Q: How can a binder grip a site that mixes greasy side chains, exposed backbone and charged loops? The target is a 2'-5' RNA ligase family protein from Bacillales, and the binder is a nanobody, numbered sequentially rather than by an antibody scheme.

Target: MHFFIGIVPPDEYVCQTTRFQRQWPNNALPQDVEPHITVKAQGGLTPDGSWIDAVKCVCSGFPAFQVSLHQPMFFSRDVLFLSVRSEKIHSLHERLVHAISPSTELIKRYFELESYSPHLTLGQTYWGLTHEELMQMLRKAEQELTPYPTFDVNFVRIYREIERDRYVKYVDVPLARSEKGCS

Starting nanobody: DVQLVESGGGLVQPGGSLRLSCAASGFISSINRMGWFRQAPGKEREFIGAIILKRGIAFYAVSEKGRFTISRDNSKNTLYLQMNSLRPEDTAVYYCAAKTKAFGMMEGFQYWGQGTLVTVSS

Structure prediction before any mutation:
């Protein structure tokens, strides 16, 4: 049983992206997890939930911030993703990793800290698509998923594995109110 | 301080292949990502892709449609761009670039080579 923590686009875009992914019947990804941007991978998020209070503490001191999705890219020709632009997401990631304190081996295994590259996965060969299908998906994404949104992040979502590789929302953890509360 | 020097550019026929090299020197231990950009005449500079040095994983923009591969040698001093199935629209000056921070996929590159010209014509 695993957990991870993610940032969720606006509901309308989540629905749009899920509907888009389902155009490929052999794509297993949308049945296993909703569209998201991982901000803390599974390492150190143990089944006993002992880390949840630390996550709440980090989030209560971290102001809401903006994220933008941008053009599609590939990791190693096997993963098609929407790129992510945010000044604050790396800082949040680092604070979560430090608060949870996973082993160095887990940090490496899950590409955290210096190897962290925030992204929203559209499709992946692991989930049943061929490279040719990913190229088709890329072309359709530029037509059907634009404009790419800019949105406020007011909470992070903890996801729980309920079956192998299948994750559902466990709890949303609010961030601090905007530091621009007075004007 | 980091210096980057590209080589391997030249004239090639459509459908041909070319391998560009970028030699890095100076304080290269500080570098987090190395990548390739290109600039065709009269156009803006375009990101091709980069490699995450600590993990050896490359990521790519999509404009070249999978025809290009980024790799490096075991010493981590040389970055390569393998270009296959070249087309006239690939004619450009190709730049090697490096950055010290992980932030941004295609932003924040601080160190640049002088560029190497690739011409694709019959």
């Amino acid at each position: 049983m695993h957990f991870f923590i993610g940032i969720v686009p606006p509901d309308e875009y989540v629905c749009q992206t899920t509907r888009f992914q389902r155009q490929w019947p052999n794509n297993a990804l949308p049945q296993d997890v909703e569209p998201h941007i991982t901000v803390k991978a599974q390492g150190g998020l143990t089944p006993d939930g002992s880390w949840i209070d630390a996550v709440k503490c980090v989030c209560s001191g971290f102001p809401a911030f903006q994220v933008s999705l941008h053009q599609p890219m590939f990791f190693s020709r096997d993963v098609l993703f929407l790129s992510v632009r945010s000044e604050k997401i790396h800082s949040l990631h680092e604070r979560l990793v430090h608060a949870i304190s996973p082993s160095t081996e887990l940090i490496k295994r899950y590409f955290e800290l210096e190897s962290y590259s925030p992204h929203l996965t559209l499709g992946q060969t692991y989930w049943g698509l061929t490279h040719e299908e990913l190229m088709q998906m890329l072309r359709k994404a530029e037509q059907e998923l634009t404009p790419y949104p800019t949105f406020d992040v007011n909470f992070v979502r903890i996801y729980r594995e309920i079956e192998r590789d299948r994750y559902v929302k466990y709890v949303d953890v609010p961030l601090a109110r905007s530091e621009k509360g007075c004007s | 301080d980091v210096q980057l020097v590209e080589s391997g550019g030249g004239l090639v026929q459509p459908g041909g292949s070319l391998r560009l090299s970028c030699a890095a020197s100076g304080f290269i231990s500080s570098i987090n990502r190395m990548g390739w950009f290109r600039q065709a005449p009269g156009k803006e500079r375009e990101f091709i892709g980069a490699i995450i040095l600590k993990r050896g994983i490359a990521f790519y923009a999509v404009s070249e449609k999978g025809r290009f591969t980024i790799s490096r040698d075991n010493s981590k001093n040389t970055l390569y761009l393998q270009m296959n199935s070249l087309r006239p629209e690939d004619t450009a000056v190709y730049y090697c670039a490096a950055k010290t921070k992980a932030f941004g996929m295609m932003e924040g590159f601080q160190y640049w080579g002088q560029g190497t010209l690739v011409t694709v014509s019959s």

A: It has to cover the nonpolar surface while giving buried polar groups partners. All structures and outcomes here come from computed models of the complex, not measurements. Each variant is compared with the parent sequence, the best design so far. Residues are the nanobody's unless marked as the target's.

Q: Asn32 in CDR1 grazes target Glu114. Should p.Asn32Asp be considered a gain-of-binding variant?

A: No, it is predicted to lose binding. No reliable pose emerges, but the new carboxylate may repel that glutamate.

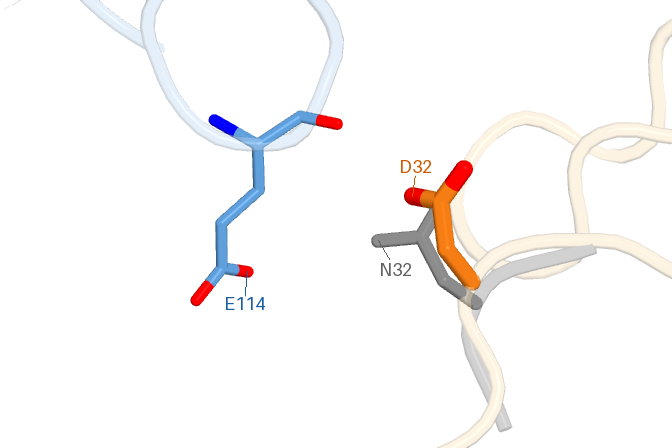
The p.Asn32Asp swap, with the old side chain gray, the new one orange and target Glu114 blue. Only one of the repeated predictions is pictured each time, with dashes for its possible hydrogen bonds; the discussion ignores those that don't recur across predictions.

Q: In CDR2, Arg55 rests on target Phe111, and Phe59 on target Phe75. Should I expect p.Arg55His with p.Phe59Asp to boost binding?

A: No, expect a decline, with an uncertain pose. Trading an aromatic contact for a charge is plausibly costly, though neither swap is isolated.

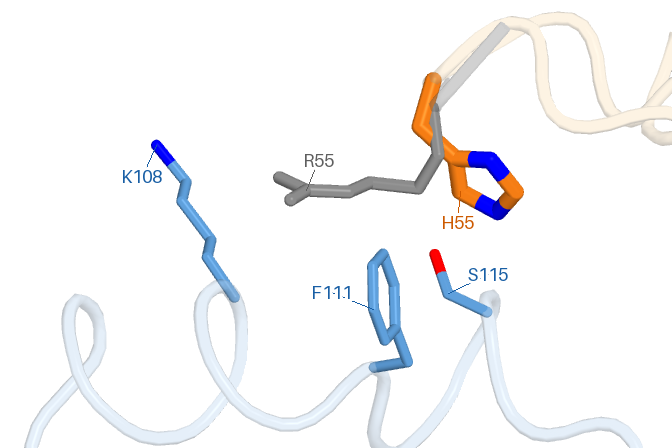
The p.Arg55His swap, overlaid on the parent's pose, with target Lys108, Phe111 and Ser115.

Q: In CDR3, Gly104 skims target His90, while Met106 lies against target Gln71 and Met73. What is the impact of p.Gly104Asp with p.Met106Leu?

A: Predicted binding strength decreases, and placement is unreliable. Losing glycine's flexibility or introducing leucine's branching could be responsible.

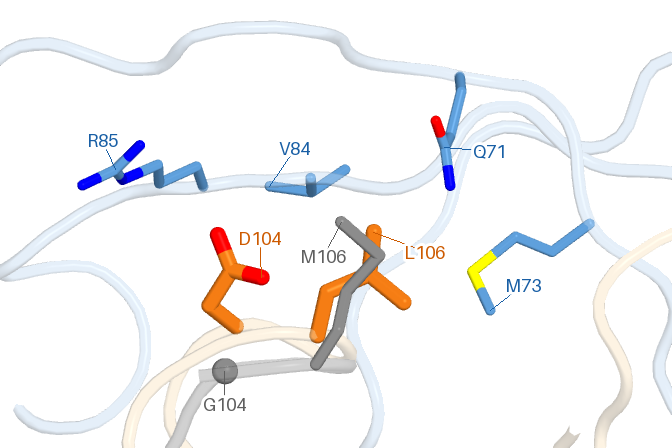
The p.Met106Leu and p.Gly104Asp swaps with target Gln71, Met73, Val84 and Arg85.

Q: Would ordering p.Gly104Lys alone, at that glycine near target His90, give me a better binder?

A: No, a worse one is predicted, without a dependable pose. Both charges have now fared poorly here, so the loop may need glycine's small size or backbone freedom.

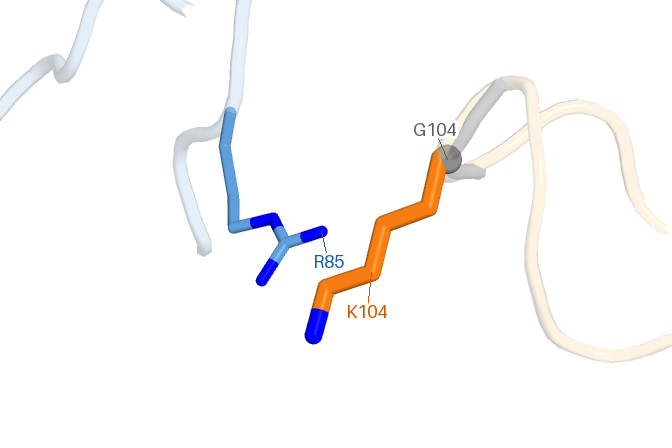
The p.Gly104Lys swap with target Arg85.

Q: Lys54 in CDR2 forms a salt bridge with target Glu114, which Asn32 brushes. Is binding gained or reduced with p.Asn32Asp plus p.Lys54Ser?

A: Greatly reduced, in the prediction. The pose is unresolved, but removing a positive partner while adding a negative neighbor probably suits that glutamate badly.

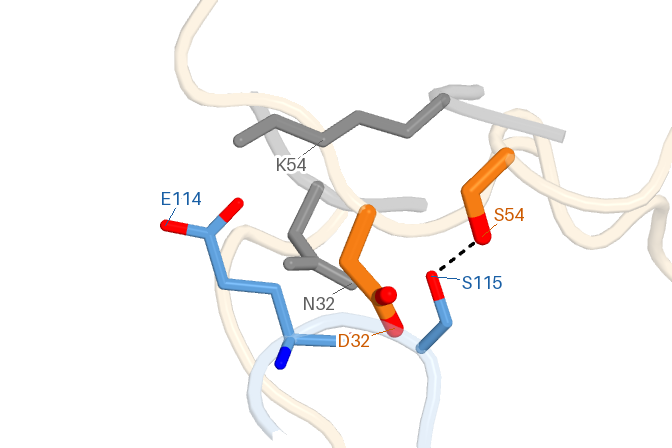
The p.Lys54Ser and p.Asn32Asp swaps with target Glu114 and Ser115.

Q: Asn32 and Gly104 only graze target Glu114 and His90, respectively. Does p.Asn32Gln with p.Gly104Tyr make a weaker binder?

A: Yes, it is modelled as weaker, with no trustworthy pose. Both side chains grow, so crowding is possible at either position.

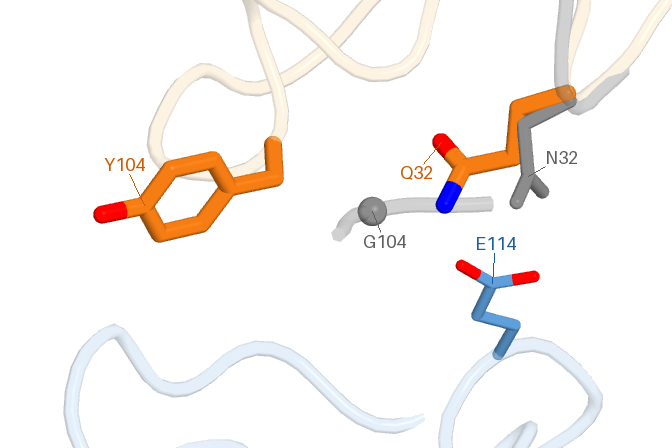
The p.Gly104Tyr and p.Asn32Gln swaps, overlaid on the parent's pose, with target Glu114.

Q: Ala102 in CDR3 lightly touches target His90, Glu114 and Tyr116. Is p.Ala102Phe a gain-of-binding variant?

A: No, it loses predicted binding. With placement uncertain, contacts cannot explain why. The starting design remains the parent sequence.

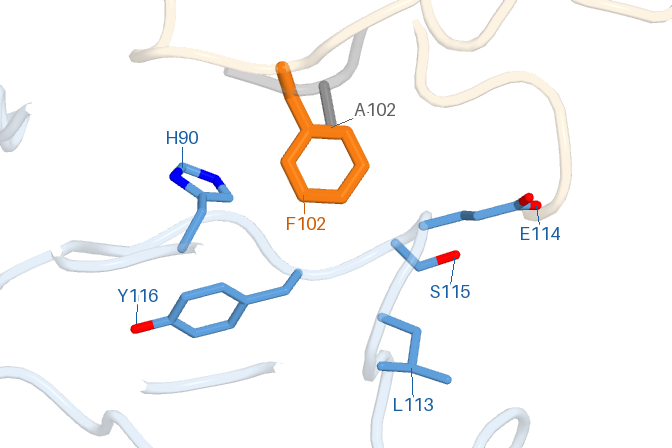
The p.Ala102Phe swap with target His90, Leu113, Glu114 and Tyr116.

Q: Arg55 leans on target Phe111. Should I expect p.Arg55Gly to boost binding?

A: Yes, a boost is predicted, and this becomes the parent sequence. Glycine only brushes target Phe111 and Ser115, but Lys54 gains a backbone hydrogen bond to that serine. Arg33 loses its bond to target Glu114's backbone, and Met105 leaves target Phe75. Shedding the long side chain may let CDR2 settle more comfortably.

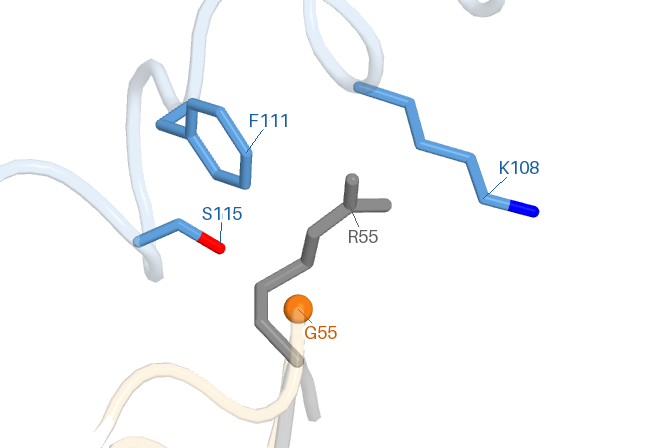
The p.Arg55Gly swap with target Lys108, Phe111 and Ser115.

Q: Phe103 in CDR3 now sits against target Glu87 and His90. How does p.Phe103Tyr affect binding strength?

A: Computed binding strength increases, and the swap is kept. Tyrosine touches the same residues, so contacts leave the gain unexplained, though its hydroxyl may suit these polar surroundings.

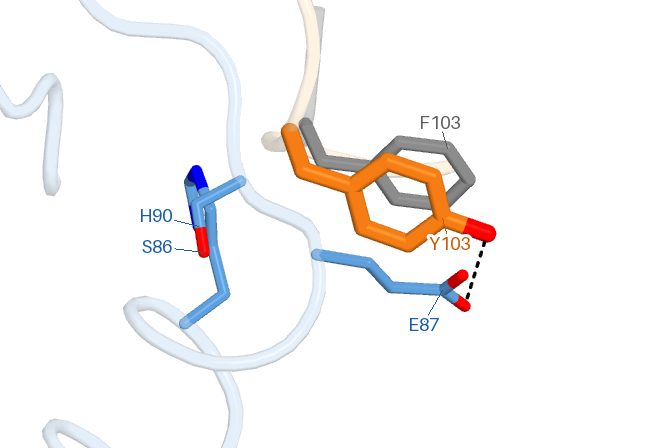
The p.Phe103Tyr swap with target Ser86, Glu87 and His90.

Q: Gly55 just reaches target Ser115, and Ala102 skims target His90, Glu114 and Tyr116. Would ordering p.Gly55Ala with p.Ala102Tyr give me a better binder?

A: Yes, a better one is predicted, and both carry forward. Ala55 meets target Phe111. Tyr102 nestles against target His90, Leu113, Glu114 and Tyr116 and hydrogen-bonds to target Glu94. Arg33 regains its lost bond, while Lys54 loses its bond to target Ser115 and Tyr103 leaves target Glu87. The hydroxyl that phenylalanine lacks may help at 102, but Ala55 could also contribute.

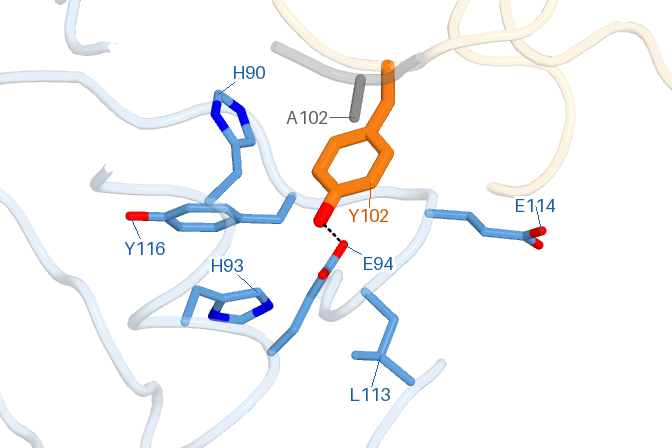
The p.Ala102Tyr swap with target His90, Glu94, Leu113, Glu114 and Tyr116.

Q: Ile31 in CDR1 has no consistent contact, while Ile52 in CDR2 rests on target Ser115. Is binding gained or reduced with p.Ile31Leu plus p.Ile52Arg?

A: Predicted binding is sharply reduced, and no convincing pose appears. A long, charged arginine may not fit at 52, although the swaps are not separated.

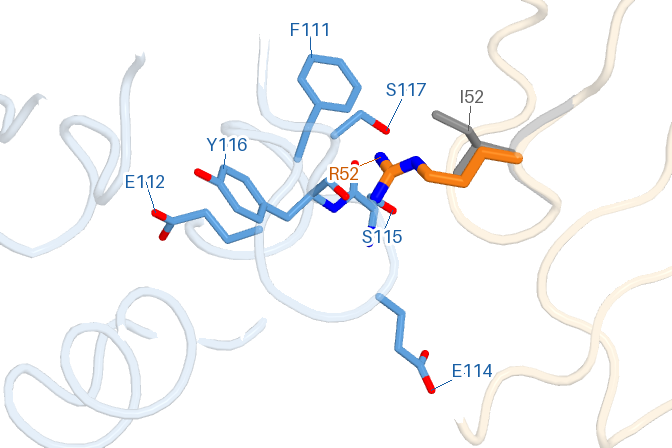
The p.Ile52Arg swap, overlaid on the parent's pose, with target Phe111, Glu114 and Ser115.

Q: Tyr102 has that broad contact and its bond to target Glu94, and Tyr103 touches target His90. Does p.Tyr102Val with p.Tyr103Lys make a weaker binder?

A: No, a stronger one is predicted, and it becomes the parent sequence. Val102 retains only target His90 and Glu114. Lys103 lies along target Glu87 and His90 and hydrogen-bonds to that glutamate's backbone. This bond and a positive charge near an acid may outweigh the lost contacts, but neither swap can be credited alone.

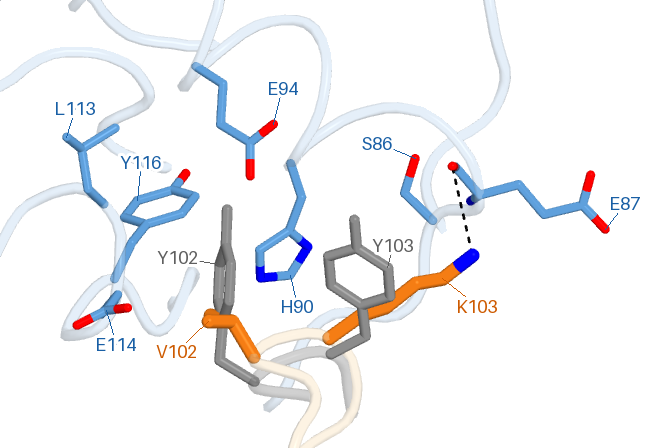
The p.Tyr102Val and p.Tyr103Lys swaps with target Glu87, His90, Glu94 and Glu114.

Q: Ile52 contacts target Ser115, and Met106 now only grazes target Gln71 and Met73. Should p.Ile52Thr with p.Met106Asn count as a gain-of-binding variant?

A: No, it loses heavily in predicted binding. The pose is doubtful, but one or both positions may need nonpolar bulk.

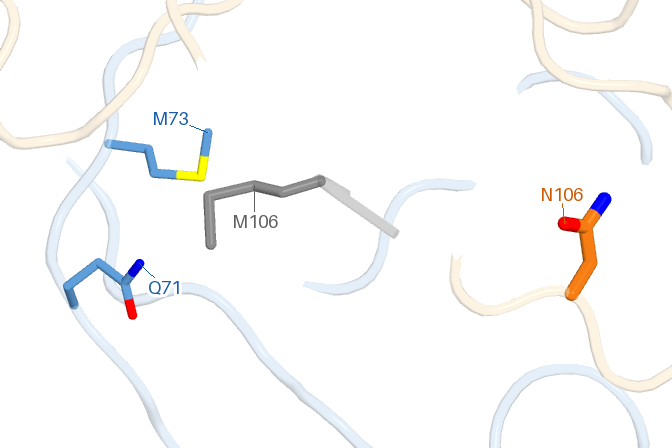
The p.Met106Asn swap, overlaid on the parent's pose, with target Gln71 and Met73.

Q: In CDR1, Asn32 now hydrogen-bonds to target Glu114's backbone. Arg33 bonds to target Ser117 and the backbones of target Glu114 and Tyr116. Should I expect a boost from p.Asn32Asp with p.Arg33Tyr?

A: No, expect a steep decline, without a credible pose. Aspartate's side chain cannot donate hydrogen bonds, and tyrosine probably cannot replace arginine's several donors.

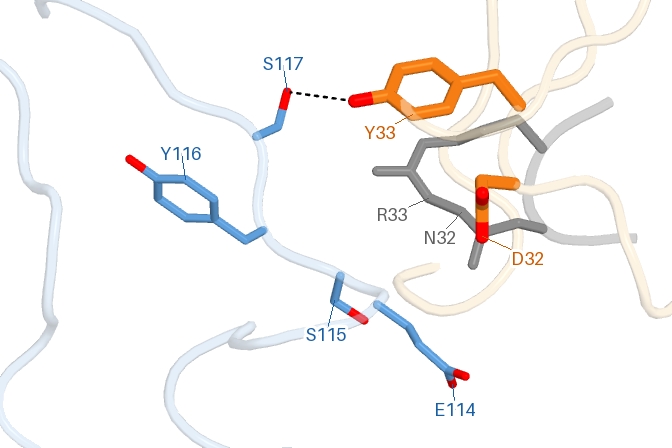
The p.Arg33Tyr and p.Asn32Asp swaps with target Glu114, Tyr116 and Ser117.

Q: Given Asn32's bond to target Glu114's backbone, what is the impact of p.Asn32Leu?

A: Modelled binding strength decreases. Leucine touches that glutamate without bonding, Arg33 loses its bond to target Ser117, and Lys103 leaves target His90. Asparagine's short amide seems to support the surrounding network.

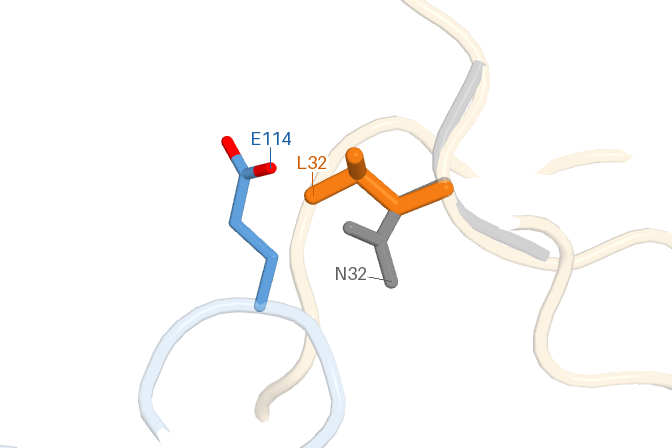
The p.Asn32Leu swap with target Glu114.

Q: Ala55 sits on target Phe111, and Glu107 in CDR3 forms a salt bridge with target Arg85. Would ordering p.Ala55Asn with p.Glu107Tyr give me a better binder?

A: No, a much worse one is predicted. Both new residues touch the same partners, but the salt bridge disappears. That is a plausible cause, though Asn55 may also cost something.

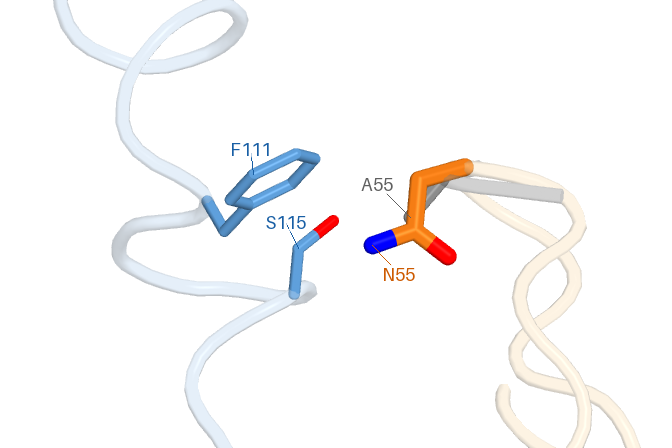
The p.Ala55Asn swap with target Phe111 and Ser115.

Q: Arg33 bonds to target Glu114, Tyr116 and Ser117, while Glu107 pairs with target Arg85. Is binding gained or reduced with p.Arg33Asn plus p.Glu107Arg?

A: Computed binding is greatly reduced, and placement is uncertain. Asparagine may be too short for those bonds, and Arg107 may repel the target's arginine.

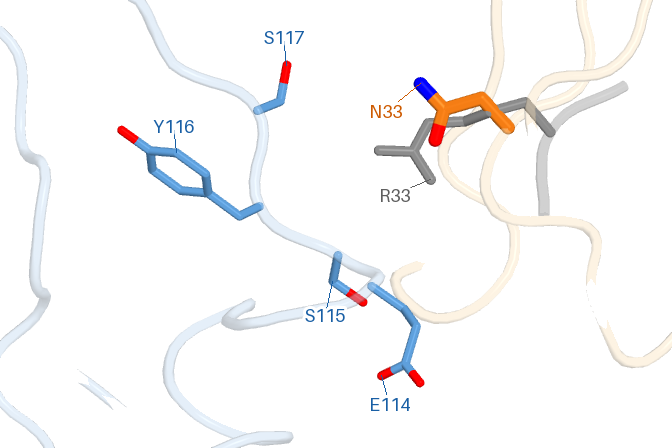
The p.Arg33Asn swap with target Glu114, Tyr116 and Ser117.

Q: Met106 makes only glancing contact with target Gln71 and Met73. Does p.Met106Gly make a weaker binder?

A: Yes, far weaker in the prediction. Glycine has no lasting contact, and Lys103 loses both its packing and its hydrogen bond with target Glu87. Methionine may therefore help hold CDR3 in shape.

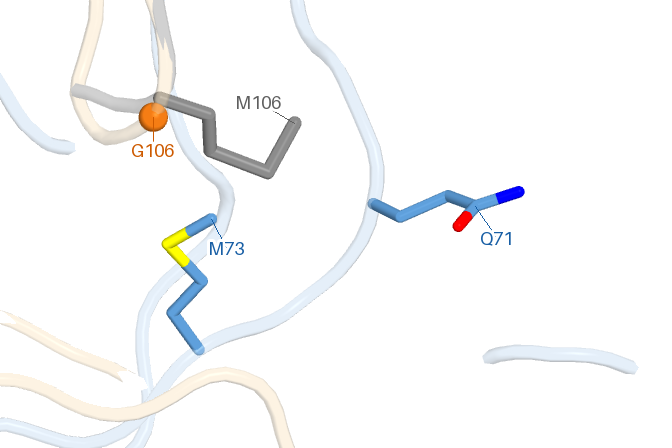
The p.Met106Gly swap with target Gln71 and Met73.

Q: Which design comes out best overall?

A: The one carrying p.Arg55Ala, p.Ala102Val and p.Phe103Lys. It is predicted to bind far better than the start, with a confidently modelled interface.

Final nanobody: DVQLVESGGGLVQPGGSLRLSCAASGFISSINRMGWFRQAPGKEREFIGAIILKAGIAFYAVSEKGRFTISRDNSKNTLYLQMNSLRPEDTAVYYCAAKTKVKGMMEGFQYWGQGTLVTVSS

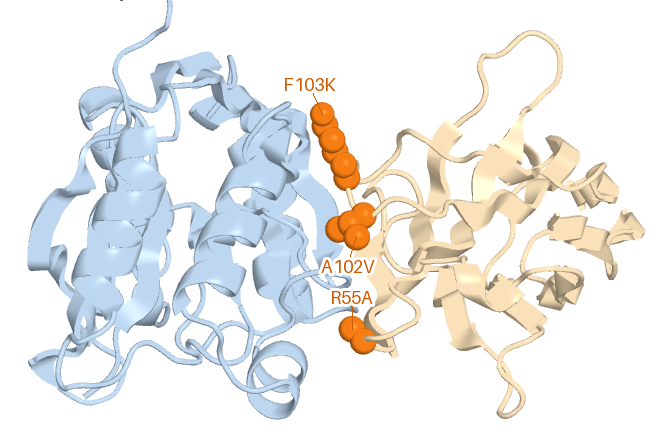
The final complex, target pale blue and binder pale orange, with side chains that differ from the start as orange spheres.

Q: What does this target want from a binder?

A: The predictions favor a nonpolar core flanked by polar anchors. Phe47, Ile57, Phe59, Val62 and Met105 cover the patch around target Met73 and Phe75, while Ala58 and Tyr60 pair backbone to backbone with target Ser76 and Phe74. Most of these positions go unvaried.

Around target Glu114, the models favor hydrogen-bond donors at Asn32 and Arg33, a positive Lys54, a nonpolar Ile52 and a small residue at 55. In CDR3, they favor Val102 together with Lys103 against target His90, and an acidic Glu107 facing target Arg85.

They disfavor acid at 32, side chains at 104 and, judging from paired swaps, charges at 52 or 59 and broken salt bridges. They also disfavor trimming Met106 to glycine, however little of the target it touches.